# Tuning an antibody Fv against general stress protein 14

The target is general stress protein 14 from Bacillales (its residues carry no prefix): MKTLVIVTHPNMDLSRVNKAWVDELQKQGDITVHELFKAYPDENIDVSREQQLVEAHDRIIFQFPLFWYSTPALLKRWFDSVLQYGWAFGPEGTKTAGKEIGVAVSTYGSEASYQPSGSNRFTLQEILRPIEATAHFISASYLPHFSLSDVSNLTDERLVQSRKDYIRYIKNEKQIVNA

The starting Fv, numbered sequentially along its heavy (H:) and light (L:) chains: VH: QVQLVQSGAEVKKPGASVKVSCKASGYTSTNYYISWVRQAPGQGLEWMGVINQHGQTKYAQKLQGRVTMTTDTSTSTAYMELRSLRSDDTAVYYCARNRSGAMDVWGQGTTVTVSS VL: DIQMTQSPSSLSASVGDRVTITCRASEDITKYLSWYQQKPGKAPKLLIYAADTLETGVPSRFSGSGSGTDFTLTISSLQPEDFATYYCQQGLRRITFGQGTKLEIK

The predicted pose of the binder on its target:
């Protein structure tokens, strides 16, 4: 299983969570980490290169902070530019077929706020439905999302646990729990 | 310049299988897709599926489980096999090159007759 | 699957007439729509792809228009060789065809 993590954060040095997640991923020898803002500081995406990266992996994880109930703009540009007719969809669009897509999202809102009765009204699953729909449209499967909420009140203990949990998520550990 | 030449007519009994070939010539690219389309007597066109040079396929939902498409890149030949034939599988079977979501070059057609 | 419905199923026309055939998709396919001509005993021939782009070698009397769910094939001045069956085809997802429109001489 080859995993690509596409990270989109406009200022990683100011991100406690997204930086910690990347640091943990980079300790793994078998995970490719691709930081979009570092790769494209002028936001001009090299579509051919991005398509080659996706083709080389079985699982694609989009990692980002939630911005206005959605992705950072550069990740949206990536979707619009890279997921082309005749590559990802249409009769000739077979290059993403059978791949797995997941999301790792950090939020300022608390877990309780992402509920019908909470200030954000909708669950994270509902908010992420556009990405789920995209996965299905391009003949990929959609994994349950991974998240860490309430990042402005984040303790060191929660962050350490999240780093461990993220690796389990990335590896989709359905193997022996009592190894 | 691109030409698709199909294998000859077949007569089969119900329950048998048929495998139709489609040989391509005049191709200058290794990145191409071949669709299979059938047409029952007096009926419209029915898309069956598509295959590329790497063996990646998409099949029509109706035929999932009964159809297998393969390629032999060394001979530039695509194959379509339809199993568990029924009388309503009697049709002309075409192969066609996909380009820009359309089929711009077609084979001559292969008549498959399924009769008891 | 996306259903493609053509209208009319058949029509009679004379040489020189302007002919219009319509195609409706069951869902928004943007411009991923193609038109084919088929004569008896022959393979279909691509006329138009991407809703309005004329295939190389196709006479300019053929034109296509539309986007979304509603599409039109127009033959501006019918010629004797245009009597055939015409099919629309969507290419957004798994390919599906309309049921065909038979154009006959009046």
């Amino acid at each position: 299983m080859k995993t690509l993590v596409i990270v989109t954060h406009p200022n990683m040095d100011l991100s406690r969570v997204n930086k910690a997640w990347v640091d943990e991923l980079q300790k793994q020898g078998d995970i490719t980490v691709h930081e979009l803002f570092k790769a494209y500081p002028d936001e001009n995406i090299d579509v051919s290169r991005e398509q080659q990266l996706v083709e080389a992996h079985d699982r694609i994880i989009f990692q980002f902070p939630l911005f206005w109930y959605s992705t950072p703009a550069l990740l949206k540009r990536w979707f619009d530019s890279v997921l082309q007719y005749g590559w990802a969809f249409g009769p000739e669009g077979t290059k993403t077929a059978g791949k797995e897509i997941g999301v790792a999202v950090s939020t300022y809102g608390s877990e309780a706020s992402y509920q019908p009765s909470g200030s954000n009204r909708f669950t994270l699953q509902e908010i992420l439905r556009p990405i789920e729909a995209t996965a299905h449209f391009i003949s990929a499967s959609y994994l349950p999302h991974f998240s860490l909420s309430d990042v402005s009140n984040l303790t060191d203990e929660r962050l350490v646990q999240s780093r461990k949990d993220y690796i389990r998520y990335i590896k989709n550990e359905k193997q022996i729990v009592n190894a | 310049q691109v030409q698709l030449v199909q294998s000859g007519a077949e007569v089969k009994k119900p329950g048998a299988s048929v495998k139709v070939s489609c040989k391509a010539s005049g191709y200058t690219s290794t990145n191409y897709y071949i669709s299979w389309v059938r047409q029952a007597p007096g009926q419209g066109l029915e898309w069956m599926g598509v295959i590329n040079q790497h063996g990646q396929t998409k099949y029509a939902q109706k035929l999932q489980g009964r159809v297998t498409m393969t390629t032999d890149t060394s001979t530039s030949t695509a194959y379509m096999e339809l199993r568990s034939l029924r009388s309503d599988d009697t049709a002309v079977y075409y192969c066609a090159r996909n380009r820009s979501g359309a089929m711009d070059v077609w084979g001559q057609g292969t008549t498959v007759t399924v009769s008891s | 699957d996306i259903q493609m419905t053509q209208s009319p199923s058949s029509l009679s026309a004379s040489v020189g007439d302007r002919v219009t055939i319509t195609c409706r998709a069951s869902e928004d396919i943007t411009k991923y729509l193609s038109w084919y001509q088929q004569k008896p005993g022959k393979a279909p021939k691509l006329l138009i792809y991407a809703a309005d782009t004329l295939e190389t070698g196709v006479p300019s009397r053929f034109s296509g228009s539309g986007s979304g769910t509603d599409f039109t094939l127009t033959i501006s001045s019918l010629q004797p060789e245009d009597f055939a069956t015409y099919y629309c085809q969507q290419g957004l997802r798994r390919i599906t065809f309309g049921q065909g429109t038979k154009l006959e001489i009046k």

All structures and binding effects here were computed, not measured.

## Trial 1: H:Y33F and H:G101A

In CDR-H1, H:Y33 lay against target E92 and hydrogen-bonded to its backbone and to T94. In CDR-H3, the backbone of H:G101 also bonded to E92. Together, the substitutions were expected to hurt binding.

H:A101 kept its bond and reached Y85 and P91, but H:F33, lacking a hydroxyl, only rested on E92, and L:L92 left F89. These losses may have outweighed the gains. The starting design remained the parent, the base for the next trial.

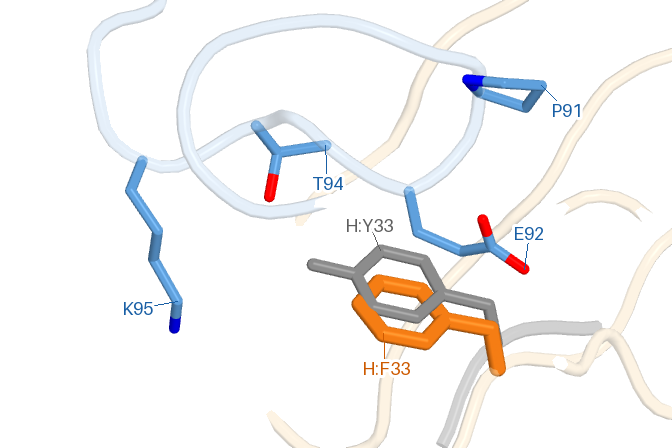
H:Y33F near target P91, E92, T94 and K95, with the old side chain gray, the new one orange and the target blue. Only one of the repeated predictions is pictured each time, with dashes for its possible hydrogen bonds; the text goes by what most predictions agree on, which may be fewer bonds.

## Trial 2: H:Q56Y

H:Q56, in CDR-H2, sat against T94 and hydrogen-bonded to it. Tyrosine here was computed to be highly unfavorable and was dropped.

The variant could not be placed reliably on the target. A rigid ring may be too bulky beside T94, though no contacts were available to confirm that.

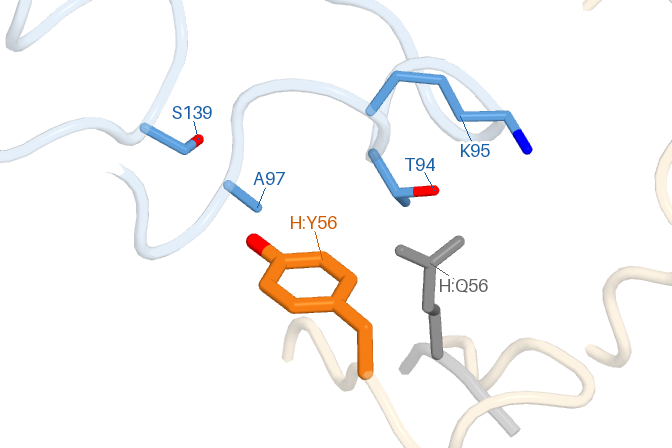
H:Q56Y near target T94, K95, A97 and S139.

## Trial 3: H:Q56S and H:N98K

Serine shortened H:Q56, the partner of T94, while lysine replaced H:N98, which touched and hydrogen-bonded to E92 from CDR-H3. The pair was expected to hurt badly, so the parent stayed.

Again, no dependable binding pose emerged. Lysine looks attractive beside a glutamate, but its length may not suit the space that asparagine occupied. The serine could equally have been responsible.

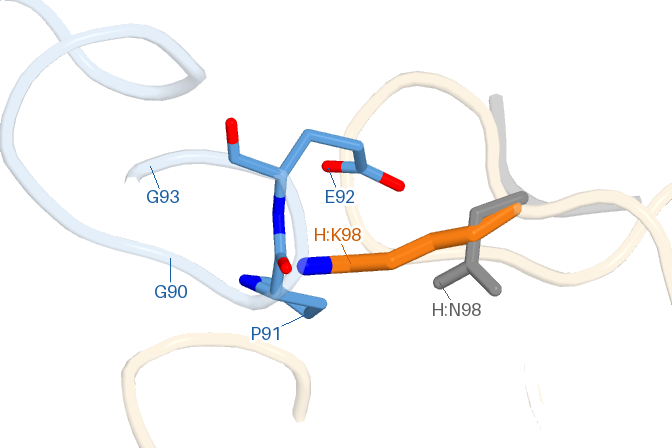
H:N98K laid onto the parent's pose, near target G90, P91, E92 and G93.

## Trial 4: H:Q56N and L:R93N

Asparagine replaced both H:Q56, bonded to T94, and L:R93, which leaned on F137 from CDR-L3. This combination was computed to be favorable and became the parent.

L:N93 lay against F89 and hydrogen-bonded to the backbones of G90 and F137. H:N56 only grazed T94, H:Y33 lost its bond to T94, and L:L92 left F89. The likeliest source of the gain was the short amide at L:93 reaching the target's backbone, although the two substitutions were not separated.

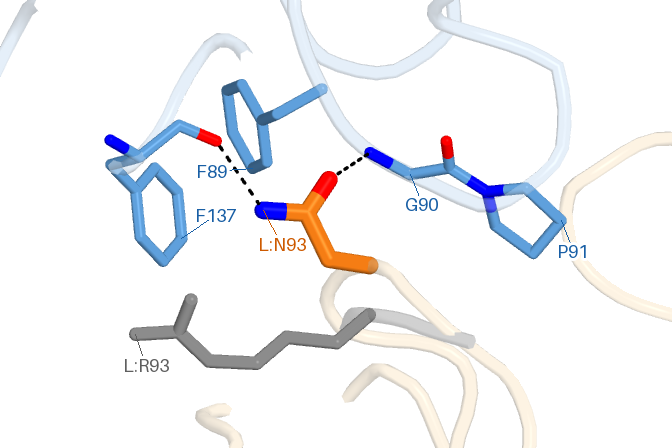
L:R93N near target F89, G90, P91 and F137.

## Trial 5: L:G91Y

L:G91, in CDR-L3, used its backbone to hydrogen-bond to Y85. Adding a tyrosine side chain was expected to hurt severely, and the glycine was kept.

The modelled complex was too uncertain to interpret. Glycine takes little room and allows unusual backbone angles, and either property might matter this close to Y85.

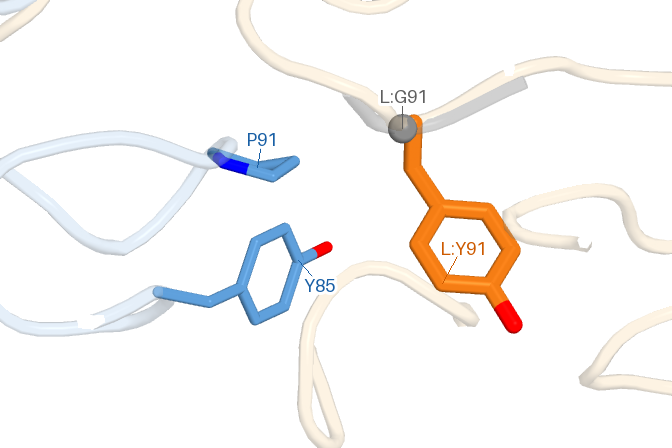
L:G91Y near target Y85 and P91.

## Trial 6: H:H54F, H:N98T and L:L92Y

H:H54 brushed K95 from CDR-H2, and H:N98 bonded to E92. L:L92, in CDR-L3, rested on F137 and shared a backbone hydrogen bond with G90. The computed effect of replacing all three was strongly unfavorable, leaving the parent in place.

With no trustworthy pose, the cause stayed unclear. The larger rings might have crowded the interface, or threonine might have been too short to reach E92.

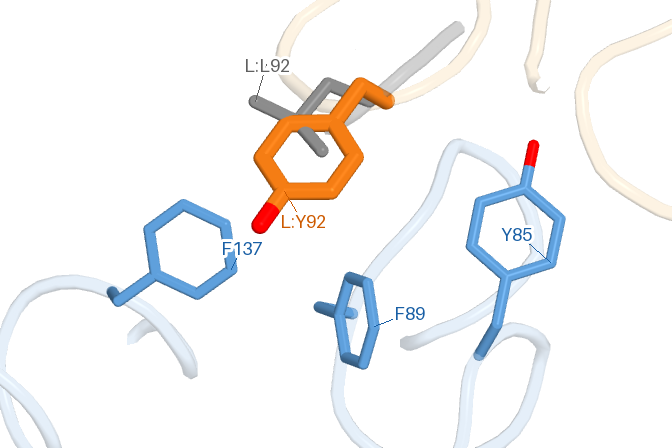
L:L92Y laid onto the parent's pose, near target Y85, F89 and F137.

## Trial 7: H:Y32F, H:H54D and L:R94F

H:Y32 in CDR-H1 and L:R94 in CDR-L3 had no lasting contact with the target, while H:H54 skimmed K95. These substitutions were expected to help, and all three were carried forward.

H:D54 formed a salt bridge with K95, and H:N56 settled against T94. Neither phenylalanine engaged the target steadily. Charge pairing was the most plausible explanation, though indirect effects of the other substitutions could not be excluded.

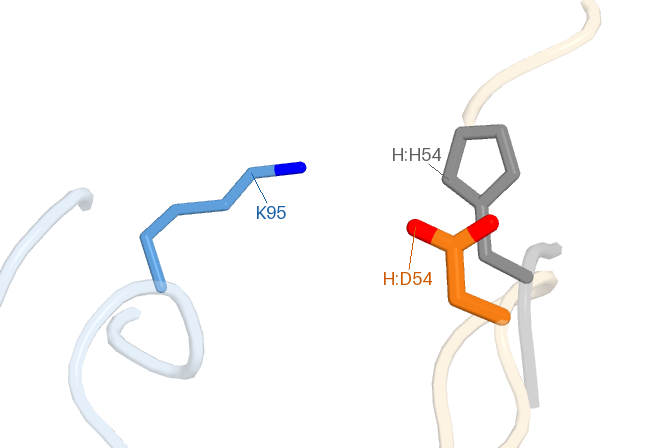
H:H54D beside target K95.

## Trial 8: H:S100R, L:Y32D and L:L92I

H:S100, in CDR-H3, lightly touched Y85 and E92. L:Y32 lay against Y85 from CDR-L1, and L:L92 contacted F137 and the G90 backbone. The set was computed to be very unfavorable and was discarded.

H:R100 merely grazed E92, with no salt bridge, and H:N98 lost its bond to that residue. L:D32 still touched Y85 and added a hydrogen bond, but L:I92 gave up both of leucine's contacts. Isoleucine branches nearer the backbone, which may have spoiled the fit against F137.

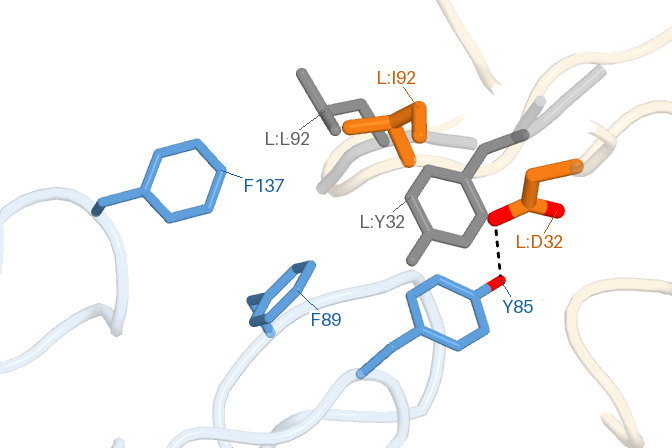
L:L92I and L:Y32D near target Y85, F89 and F137.

## Trial 9: H:N52D

H:N52, in CDR-H2, hydrogen-bonded to T94. Swapping its amide for a carboxylate was expected to help, and this variant became the parent.

H:D52 kept the bond, nestled against T94 and joined H:D54 in pairing with K95. H:K58 gained contact with A97, while the bonds from H:N98 to E92 and from L:L92 to G90 disappeared. Aspartate probably worked by adding a complementary charge with almost no change in shape.

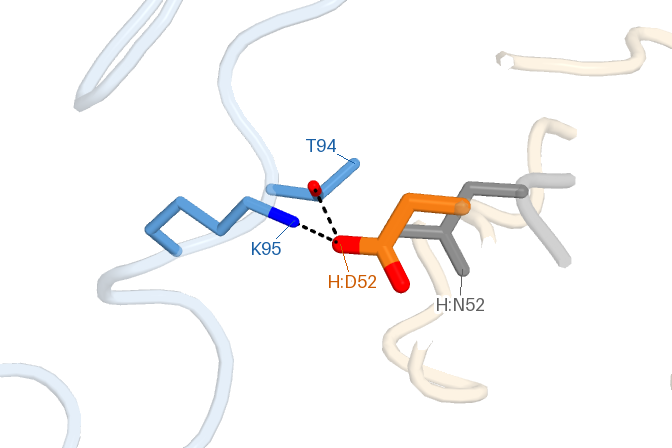
H:N52D near target T94 and K95.

## Trial 10: H:D54L and L:Y32I

H:D54 paired with K95 but also sat near the like-charged E55, and L:Y32 rested on Y85. Aliphatic replacements at both sites were computed to be deeply unfavorable, and neither was kept.

No convincing pose was found. Losing a salt bridge and an aromatic partner for Y85 presumably cost more than any relief from repulsion by E55.

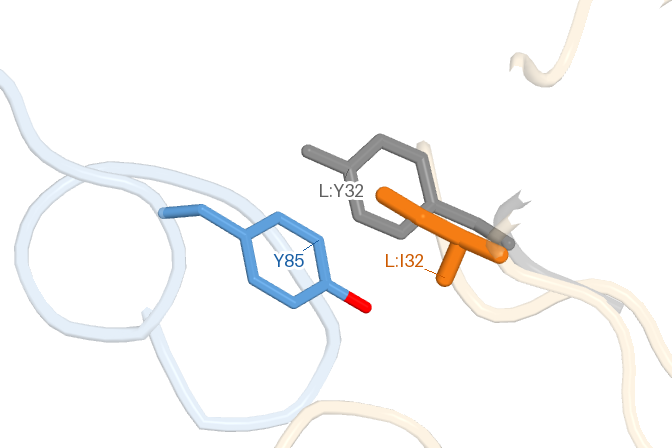
L:Y32I laid onto the parent's pose, beside target Y85.

## Trial 11: L:I95V

L:I95, in CDR-L3, sat against P91. Trimming it to valine was computed to be roughly neutral, so the parent stood.

L:V95 still reached P91, and L:L92 regained its backbone bond with G90. Either branched hydrophobic side chain seemed enough to meet the proline ring.

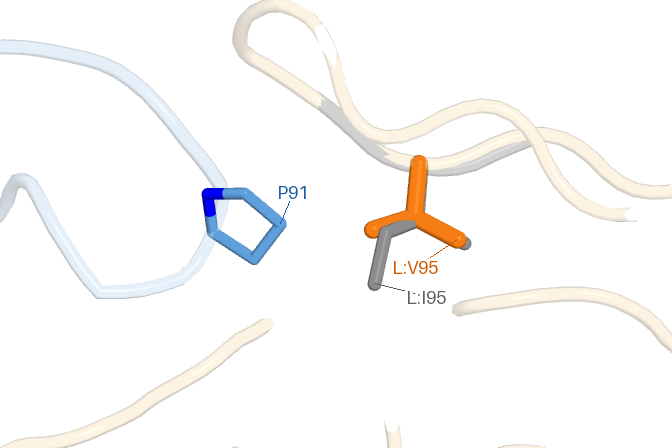
L:I95V beside target P91.

## Trial 12: H:Y33K, L:G91M and L:L92V

In the parent, H:Y33 lay on E92, L:G91 bonded to Y85, and L:L92 rested on F137. Changing them together was expected to hurt considerably, and the variant was set aside.

H:K33 touched E92 without forming a salt bridge. L:M91 kept the Y85 bond and reached P91, but L:V92 made only glancing contacts. H:D52 and H:K58 also loosened from T94 and A97, respectively. Like isoleucine, valine may have fitted poorly against F137, though any of the three substitutions could have contributed.

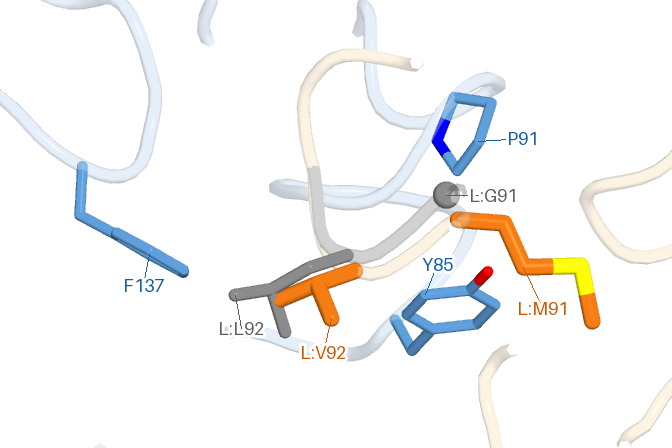
L:G91M and L:L92V near target Y85, P91 and F137.

## Trial 13: H:Y33N and L:N93L

H:Y33 contacted E92, while L:N93 touched F89 and F137 and bonded to the G90 and F137 backbones. This pair proved sharply unfavorable in the computation and was not kept.

H:N33 still met E92, but L:L93 retained only the contact against F137. Leucine resembles asparagine in shape, yet its side chain cannot hydrogen-bond. That loss probably mattered, despite added backbone bonds from H:S100 and L:L92.

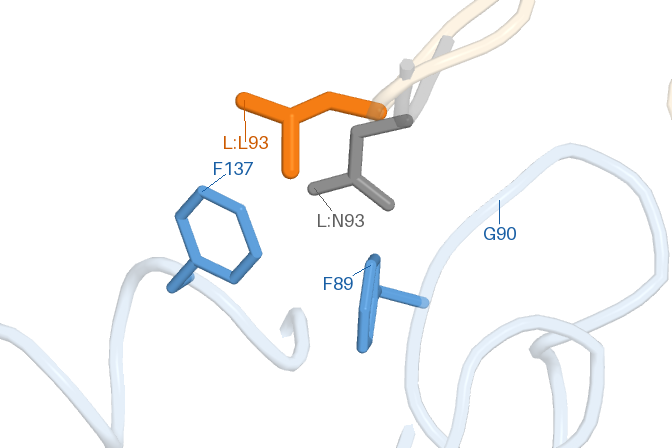
L:N93L near target F89, G90 and F137.

## Trial 14: H:K58P

From CDR-H2, H:K58 hydrogen-bonded to the backbones of G90 and G93 and lay along A97 and S139. Proline was expected to hurt greatly, so lysine stayed.

H:P58 touched T94 and A97 but made neither bond, and L:N93 lost its hold on F89 and G90. New contacts from H:N98 to P91 and from L:L92 to F89 did not compensate. Lysine's long reach and amino group apparently helped secure the target's glycine-rich loop, and proline may also have strained the binder's backbone.

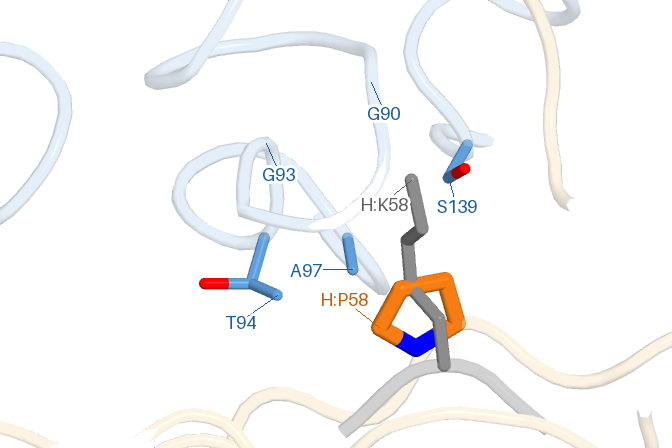
H:K58P near target G90, G93, T94, A97 and S139.

## Trial 15: L:N93K

Lysine replaced L:N93, which touched F89 and F137 and bonded to the G90 and F137 backbones. The substitution was computed to be unfavorable, and the parent was retained.

L:K93 only leaned on F137, as arginine and leucine had, although L:L92 recovered its G90 bond. Since lysine can donate hydrogen bonds, asparagine's advantage probably lay in its length and geometry as well as its polarity.

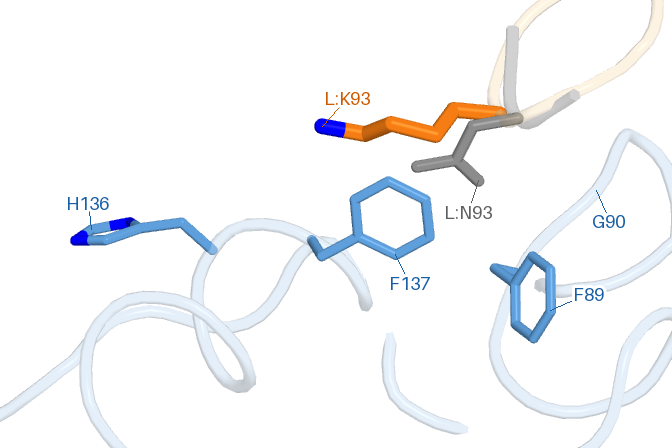
L:N93K near target F89, G90, H136 and F137.

## The best design

The best design came from trial 9 and carried H:Y32F, H:N52D, H:H54D, H:Q56N, L:R93N and L:R94F. Its interface was modelled with confidence, and it was predicted to bind far better than the start.

Its sequence: VH: QVQLVQSGAEVKKPGASVKVSCKASGYTSTNFYISWVRQAPGQGLEWMGVIDQDGNTKYAQKLQGRVTMTTDTSTSTAYMELRSLRSDDTAVYYCARNRSGAMDVWGQGTTVTVSS VL: DIQMTQSPSSLSASVGDRVTITCRASEDITKYLSWYQQKPGKAPKLLIYAADTLETGVPSRFSGSGSGTDFTLTISSLQPEDFATYYCQQGLNFITFGQGTKLEIK

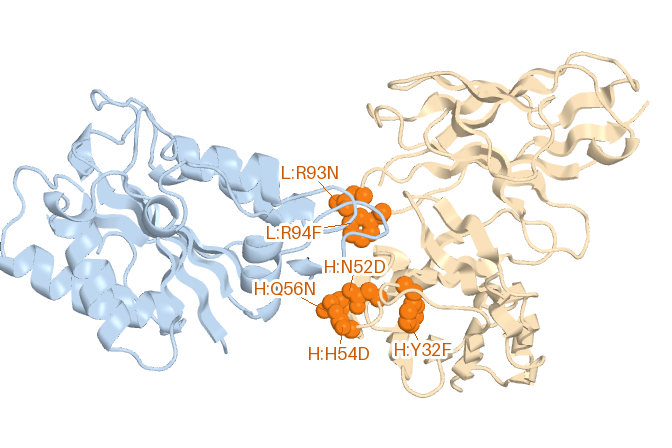
The final complex, with the target pale blue, the binder pale orange and side chains that differ from the start as orange spheres.

## What this target wants

The predictions favor a binder that grips the Y85 to G93 loop and its helical neighbors T94, K95 and F137. The clearest single-substitution evidence supports aspartate at H:52 for T94 and K95, lysine at H:58 for the G90 and G93 backbones, and asparagine at L:93 for the G90 and F137 backbones. P91 accepts either isoleucine or valine at L:95.

With less certainty, because they changed only in combinations, the predictions favor aspartate at H:54 beside K95, asparagine at H:56 beside T94, tyrosine at L:32 against Y85, and leucine at L:92 against F137. Around E92, they support keeping H:Y33, H:N98 and the backbone bonds from H:R99 and H:G101.

They argue against tyrosine at H:56 or in place of L:G91, proline at H:58, and long or nonpolar side chains at L:93. Variants with a new positive charge near E92 also fared poorly, though always alongside other substitutions. Computed gains from charge pairing centered instead on K95.